User: The target is the bacteriophage CI repressor protein from Bacteroidales.

Target sequence: MEKKDILESLVNYYTNGNKAKFAAKLGIKPQTINTWLGRNSFDIELIYSKCEYLSGDWLLSGGEGEMLRATKIIKADNGSIVTGDNSSVHGNATNVTLADVAVMQERIKSLEALLEEKERLIRVYEKMNK

Starting minibinder: MSKEKVKEARRMANEAKRLFEEAKRNPDRLDEYEKKINMLIYRSLRTLGYSEDEIFEFFRAHRRSQ

Folding the sequences together gives this model.
């Protein structure tokens, strides 16, 4: 599933399709939900932190497995809304501005920082195991 | 922590780094690479025994390049 499909599934489950209520649940403006849907994006850490019982694995994988964390799977009545097949092709930006380039560079830099910190952590464990 | 789990976590970390180098060469597909890289980092940390809460705090703490 694309991020917009995930976001629609979350809105349907947590607030019965009410985007304004879901925005209030996250502590953001309703227009931000619409912006996220249009840009196929969302703040993944905010969603994880505000959506009780949400599986991080499901969220990061794009909908693989169960949506809710399982020490005990609770089957909700307003259930999983299965969005259709994900057949959309990535749209390419036709106009790339200096601001768009800066945003992409910041995303790349953020990934690099995550990878560097992950590398440091795994080296600690490797030393412990020889 | 078992040697097998550390090896698996290392494999996932190496794959994530390989995809990152590919992403830098293919910025028009950054969304695809970012998703795969994030999942690999997540799964690697889960293999090392971190909880979901700890992993999402790791993402929050290091995702901002500041």
């Amino acid at each position: 599933m694309e991020k917009k499909d995930i976001l629609e599934s979350l809105v349907n489950y947590y607030t019965n399709g009410n985007k304004a209520k879901f925005a209030a649940k996250l502590g953001i403006k309703p227009q931000t939900i619409n912006t996220w849907l249009g840009r196929n994006s969302f703040d993944i850490e905010l969603i994880y932190s505000k959506c009780e019982y949400l599986s991080g694995d499901w969220l990061l994988s794009g909908g693989e497995g169960e949506m809710l964390r399982a020490t005990k799977i609770i089957k909700a009545d307003n259930g999983s809304i299965v969005t259709g097949d994900n057949s959309s092709v990535h749209g390419n930006a036709t106009n790339v501005t200096l601001a768009d380039v800066a945003v992409m560079q910041e995303r790349i830099k953020s990934l690099e920082a995550l990878l560097e910190e992950k590398e440091r952590l795994i080296r600690v464990y490797e030393k412990m195991n020889k | 922590m078992s040697k097998e789990k550390v090896k698996e976590a290392r494999r996932m970390a190496n794959e994530a780094k390989r995809l990152f180098e590919e992403a830098k060469r293919n910025p028009d597909r950054l969304d695809e690479y970012e998703k795969k890289i994030n999942m690999l980092i997540y799964r690697s940390l889960r293999t090392l025994g971190y909880s979901e809460d700890e992993i999402f705090e790791f993402f929050r703490a290091h995702r901002r390049s500041q």

Expert: Every structure and outcome here is a model's prediction, and none is an experimental measurement.

User: What happens with M to W at position 39 and H to S at position 62 of the binder?

Expert: The pair is predicted to be tolerated. On helix 2, M39 lies against the target's L60 and S61, whereas the larger W39 meets E45 and Y48 in a shifted pose. On helix 3, S62 trades the target's E117 for L114. The starting design remains the running best.

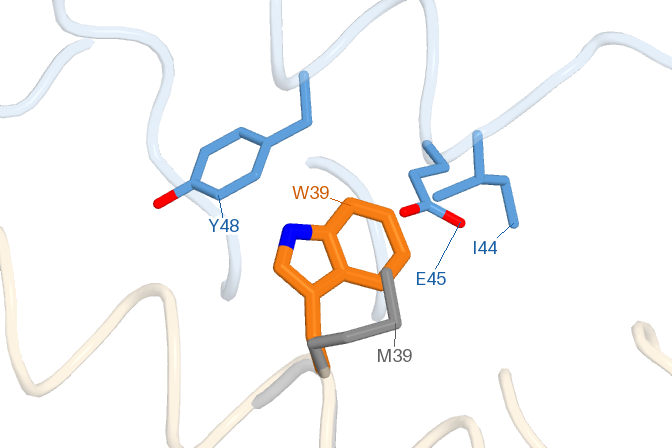
M to W at position 39 near the target's I44, E45 and Y48, with the old side chain gray, the new one orange and target residues blue. Each close-up shows one of several predicted models, with close polar atoms joined by dashes; some don't hold up in repeat predictions, and the text doesn't count them.

User: What about R to E at position 10 with E to H at position 34?

Expert: Predicted affinity falls. R10, on helix 1, forms salt bridges with the target's E119 and E126, while E34, on helix 2, pairs with its R107. Both swaps remove complementary charges, but with no reliable pose, neither can be singled out.

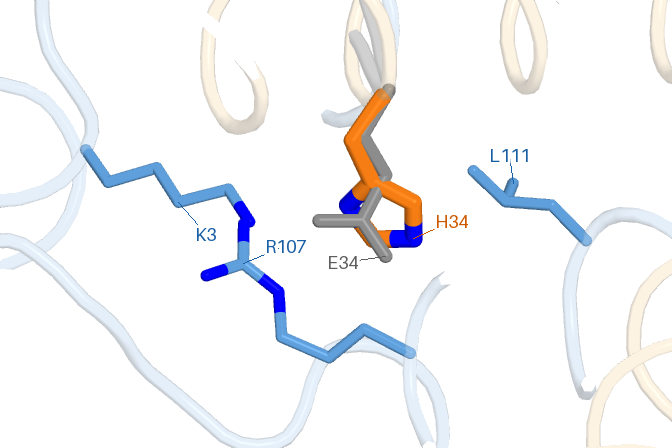
E to H at position 34, overlaid on the earlier pose beside the target's R107 and L111.

User: And K to Q at position 35 with Y to Q at position 42?

Expert: This design comes out about level in the prediction. As the pose shifts, position 35 leaves the target's S61 and hydrogen-bonds with Y48. Q42 gives up the tyrosine's packing on the target's D57 and L60, so gains and losses along helix 2 may cancel.

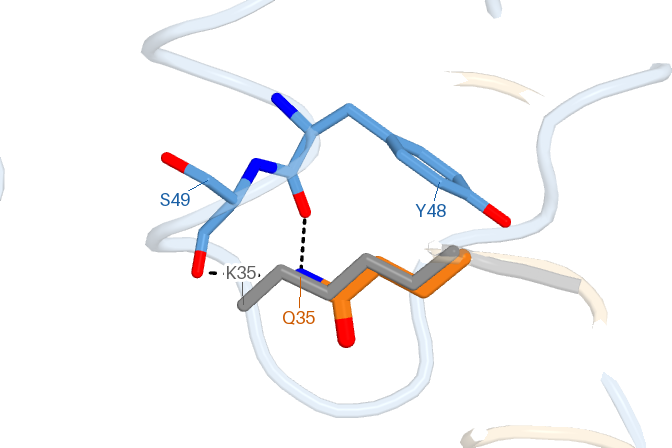
K to Q at position 35, with the target's Y48 and S49.

User: What does R to W at position 10 do alone?

Expert: It is predicted to be severely damaging. No dependable pose emerges, but tryptophan cannot replace arginine's salt bridges to the target's E119 and E126, and its bulk may fit poorly beside I122.

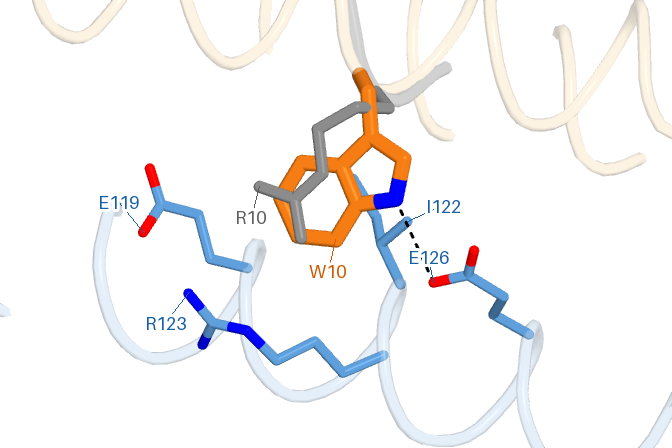
R to W at position 10, with the target's E119, I122 and E126.

User: How about R to Y at position 10 with D to M at position 53?

Expert: Predicted affinity drops sharply, and the pose is uncertain. Tyrosine lacks R10's charge, while methionine lacks the carboxylate with which D53, on helix 3, can hydrogen-bond to the target's Y48. Either loss could contribute.

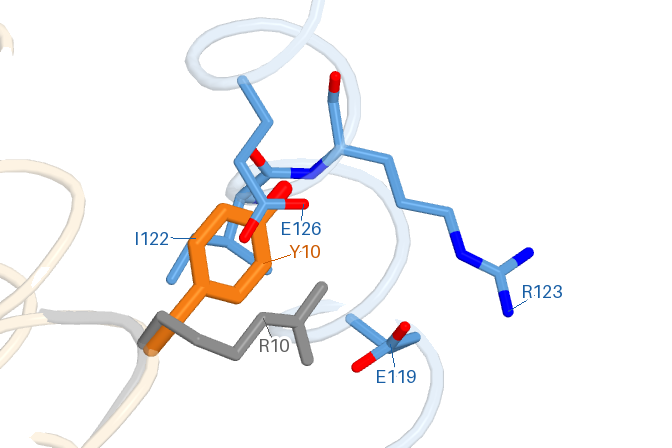
R to Y at position 10, overlaid on the earlier pose near the target's E119 and E126.

User: What about R to A at position 10?

Expert: It comes out behind in the prediction, again without a trustworthy pose. Alanine is too small to crowd anything, which suggests that arginine's reach to the target's E119 and E126, and its packing on I122, matter in themselves.

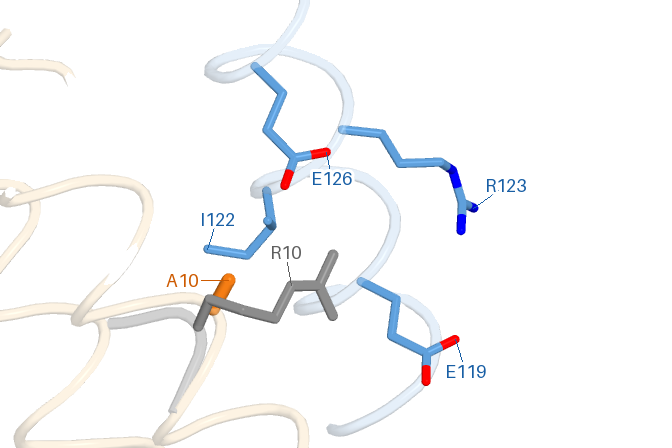
R to A at position 10, with the target's E119, I122 and E126.

User: And E to D at position 52 with S to K at position 65?

Expert: Predicted affinity hardly moves. On helix 3, the shorter D52 loses the salt bridge to the target's R69 but keeps a hydrogen bond to the backbone of G56. K65 finds no lasting partner, where serine touches the target's K109. Neither lost contact appears essential.

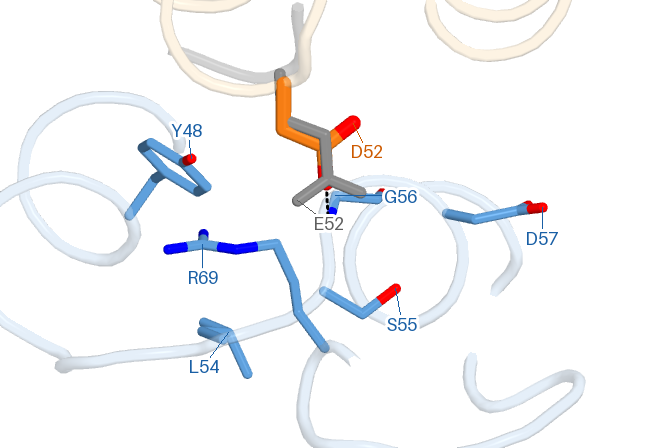
E to D at position 52, with the target's Y48, G56, D57 and R69.

User: What does L to Y at position 45 do?

Expert: It is predicted to be strongly advantageous and becomes the running best. On helix 2, leucine rests on the target's K118, while tyrosine also reaches L121, plausibly covering more nonpolar surface. The pose shifts too: the binder's D31 gains a salt bridge to the target's R69, K35 bonds to the backbone of Y48, and R43 loses its bridge to D57. The benefit may therefore extend beyond the ring itself.

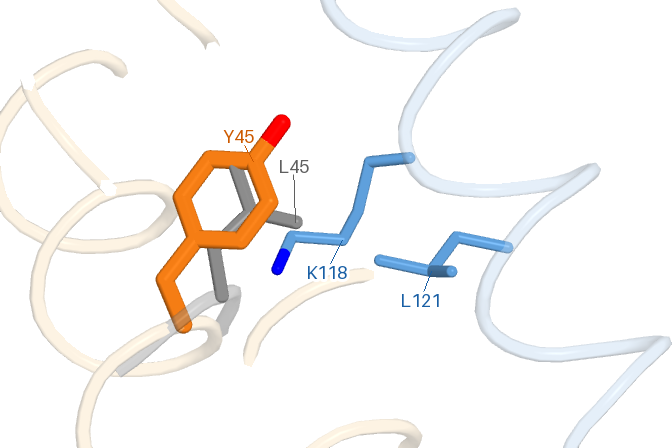
L to Y at position 45, with the target's K118 and L121.

User: What about L to Q at position 30 with R to K at position 60?

Expert: This design falls behind the running best in the prediction. L30, on helix 2, nestles against the target's M104, R107 and I108. Glutamine adds a hydrogen bond to M104's backbone but puts a polar group on a greasy patch. On helix 3, K60 loses arginine's salt bridge to the target's E64 and hydrogen bond to S61. Either swap could be responsible.

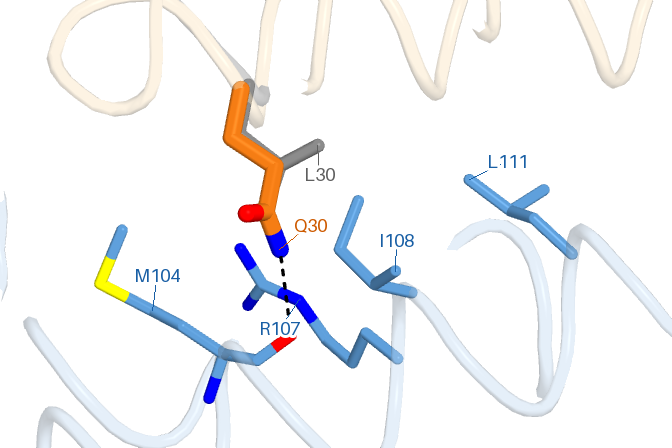
L to Q at position 30, with the target's M104, R107 and I108.

User: And K to V at position 24 with R to N at position 63?

Expert: Predicted affinity rises, and this becomes the running best, with Y45 retained. On helix 1, V24 only grazes the target's I108, which lysine lies against. On helix 3, position 63 trades contact with the target's E64 for a hydrogen bond to D57's backbone, a suitable partner for asparagine's amide. The binder's E34 also gains a salt bridge to the target's R69. The credit belongs to the swaps jointly.

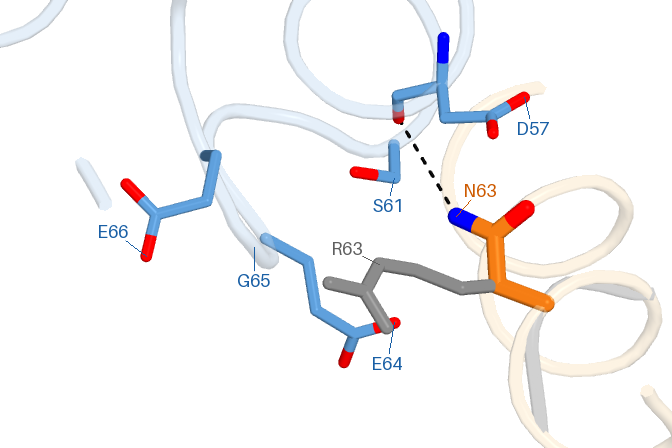
R to N at position 63, with the target's D57, S61 and E64.

User: How about V to R at position 6 with L to Y at position 30?

Expert: The pair is predicted to be damaging. On helix 1, R6 touches the target's I122 instead of valine's partners, Y125 and E126. Y30 leaves the target's M104, R107 and I108 for V96 and V101. Both sites may prefer compact hydrophobic side chains, though the effects cannot be separated.

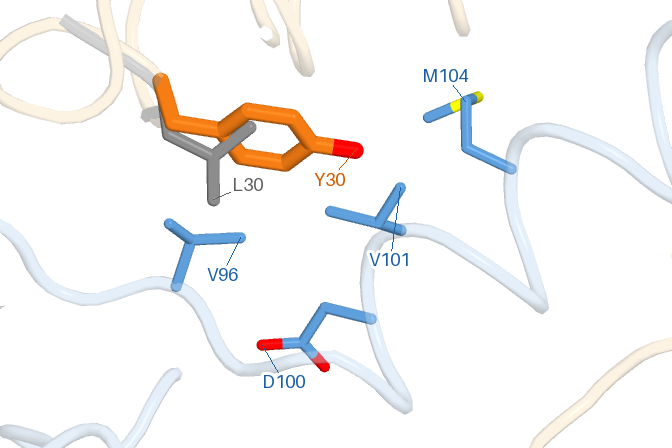
L to Y at position 30, with the target's V96, V101 and M104.

User: What about K to R at position 35 with Y to L at position 45?

Expert: The prediction shows little change. R35 stays against the target's Y48 without lysine's backbone hydrogen bond, and L45 only brushes K118 and L121. The contacts do not explain why undoing the tyrosine costs so little, but its value may depend on the other swaps. The running best keeps Y45.

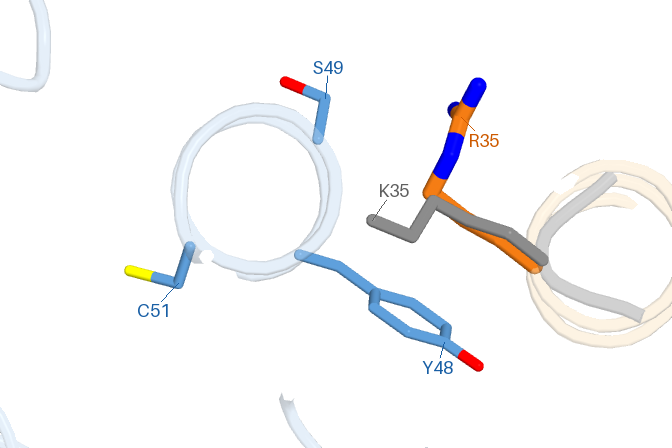
K to R at position 35, with the target's Y48, S49 and C51.

User: And F to L at position 20?

Expert: It is predicted to be tolerated, though it is not carried forward. On helix 1, leucine keeps the target's L111, E112 and L115 but loses I108, which the binder's V24 now covers. A smaller hydrophobic side chain seems sufficient.

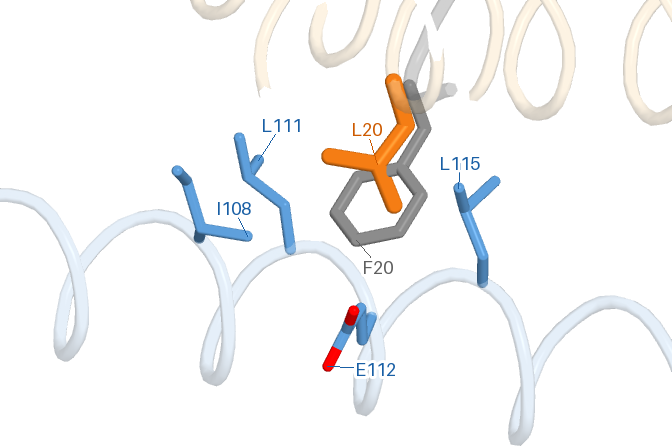
F to L at position 20, with the target's I108, L111, E112 and L115.

User: What happens with N to R at position 38 and D to Y at position 53?

Expert: Predicted affinity falls. N38, on helix 2, hydrogen-bonds to the target's Y48 and sits against L60. Arginine exchanges that bond for a salt bridge to the target's D57. Y53 loses the bridge that aspartate now makes to the target's K3 and finds no stable replacement. The new charge pair apparently fails to offset the losses.

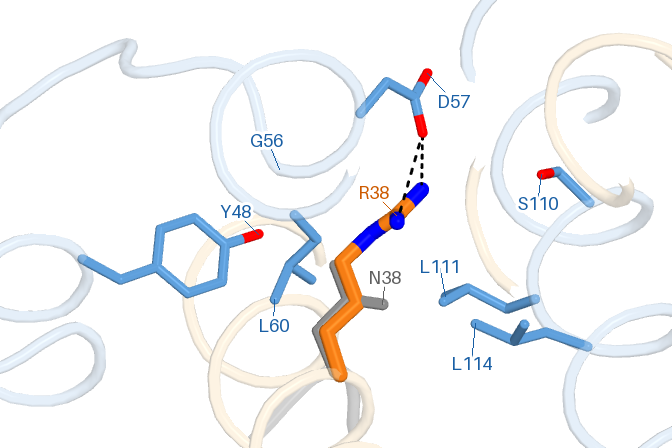
N to R at position 38, with the target's Y48, D57 and L60.

User: And F to L at position 20 with N to A at position 38?

Expert: This comes out far behind in the prediction. L20 makes the same contacts as when tolerated alone, which points to position 38, at least in this combination. Alanine loses the hydrogen bond and packing with the target's Y48 and scarcely reaches L60. The binder's E34 and R43 also lose salt bridges to the target's R69 and E45, respectively.

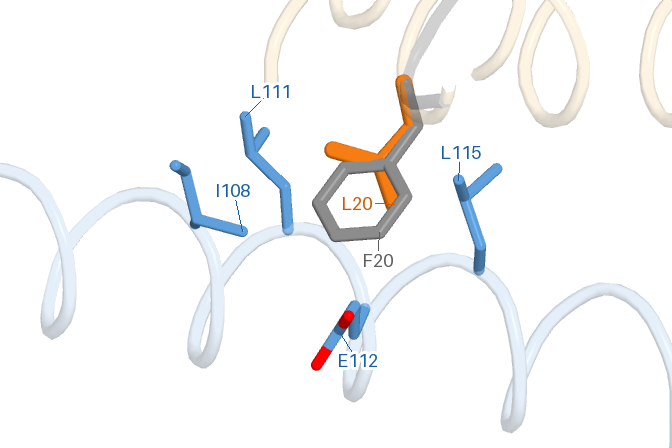
F to L at position 20, with the target's I108, L111, E112 and L115.

User: What does F to L at position 56 do?

Expert: Predicted affinity holds steady. On helix 3, the ring spans the target's K3, L60, S61 and G62, while leucine keeps only S61. The binder's R60 regains its salt bridge to the target's E64, which may compensate.

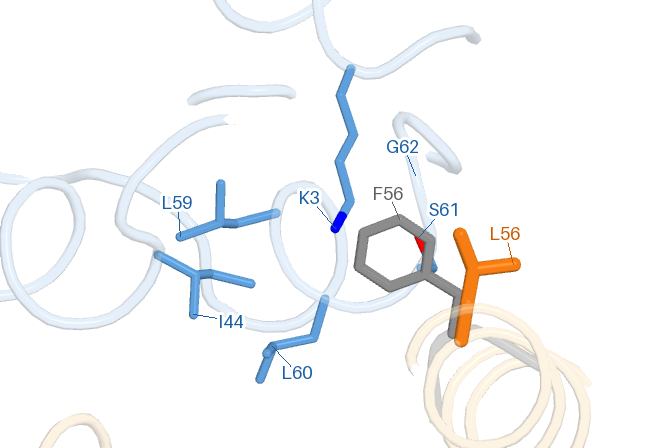
F to L at position 56, with the target's K3, L60, S61 and G62.

User: How about D to E at position 28?

Expert: The swap is predicted to be tolerated. This loop aspartate only skims the target's I73 and I81. The longer glutamate settles against I81, but that peripheral contact seems to add little.

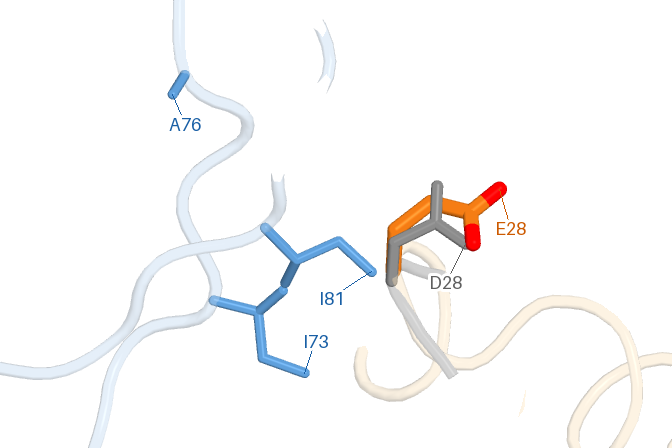
D to E at position 28, with the target's I73, A76 and I81.

User: And D to F at position 31 with E to S at position 34?

Expert: Predicted affinity falls steeply. Both helix 2 acids pair with the target's R107, and E34 also with R69. Without those charges the pose shifts: F31 meets the target's Y53 and R69, S34 meets M104, and the binder's M1 and V6 leave the target's Y125.

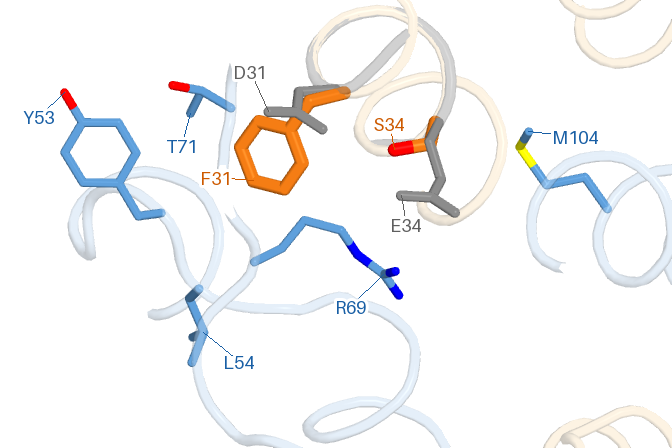
D to F at position 31 and E to S at position 34, with the target's Y53, R69 and M104.

User: What about E to W at position 34 alone?

Expert: It is predicted to be highly damaging. Tryptophan gives up the salt bridges to the target's R69 and R107 and the packing on L111, moving to V101 and M104. Helix 1 again slips off the target's Y125, suggesting that E34 helps hold the whole binder in register.

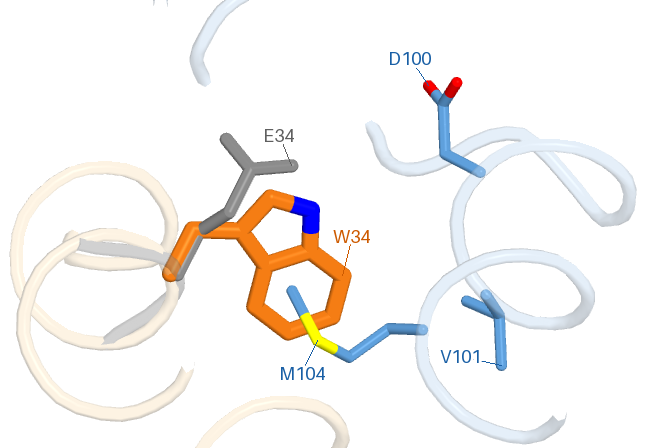
E to W at position 34, with the target's D100, V101 and M104.

User: Which design is best overall, and what does this target want?

Expert: The best carries L to Y at position 45, K to V at position 24 and R to N at position 63. It comes out far ahead of the start in the prediction, with a confidently modelled interface.

Final sequence: MSKEKVKEARRMANEAKRLFEEAVRNPDRLDEYEKKINMLIYRSYRTLGYSEDEIFEFFRAHNRSQ

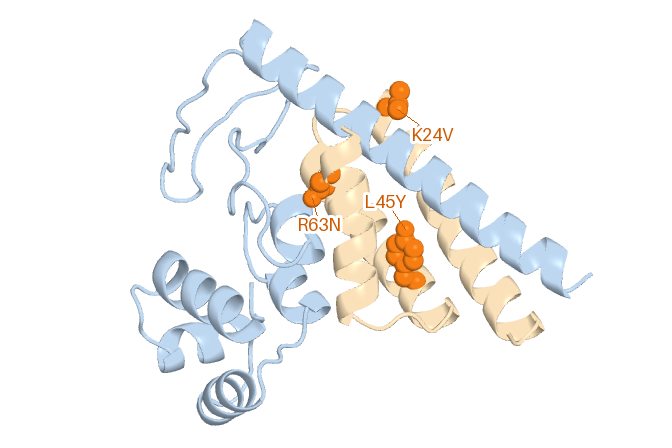
The final complex, with the target pale blue, the binder pale orange and the changed side chains as orange spheres.

The predictions favor matched charges along the target's long helix: the binder's R10 facing E119 and E126, and its E34 facing R107 and the nearby R69. They also favor the binder's N38, whose small amide bonds to the target's Y48 while packing on L60.

Hydrophobic side chains fill out the modelled interface, with F or L at position 20 against the target's L111 and L115. The support for V6 and L30, and for V24 with N63, comes only from paired swaps. Tyrosine at position 45, against the target's K118 and L121, gives the largest predicted gain, although leucine is tolerated there alongside later swaps. Positions 28, 52, 56 and 65 accept the changes tried.

The predictions argue against replacing R10, removing the acid at position 34, shrinking N38 to alanine, or trading established salt bridges for aromatic bulk.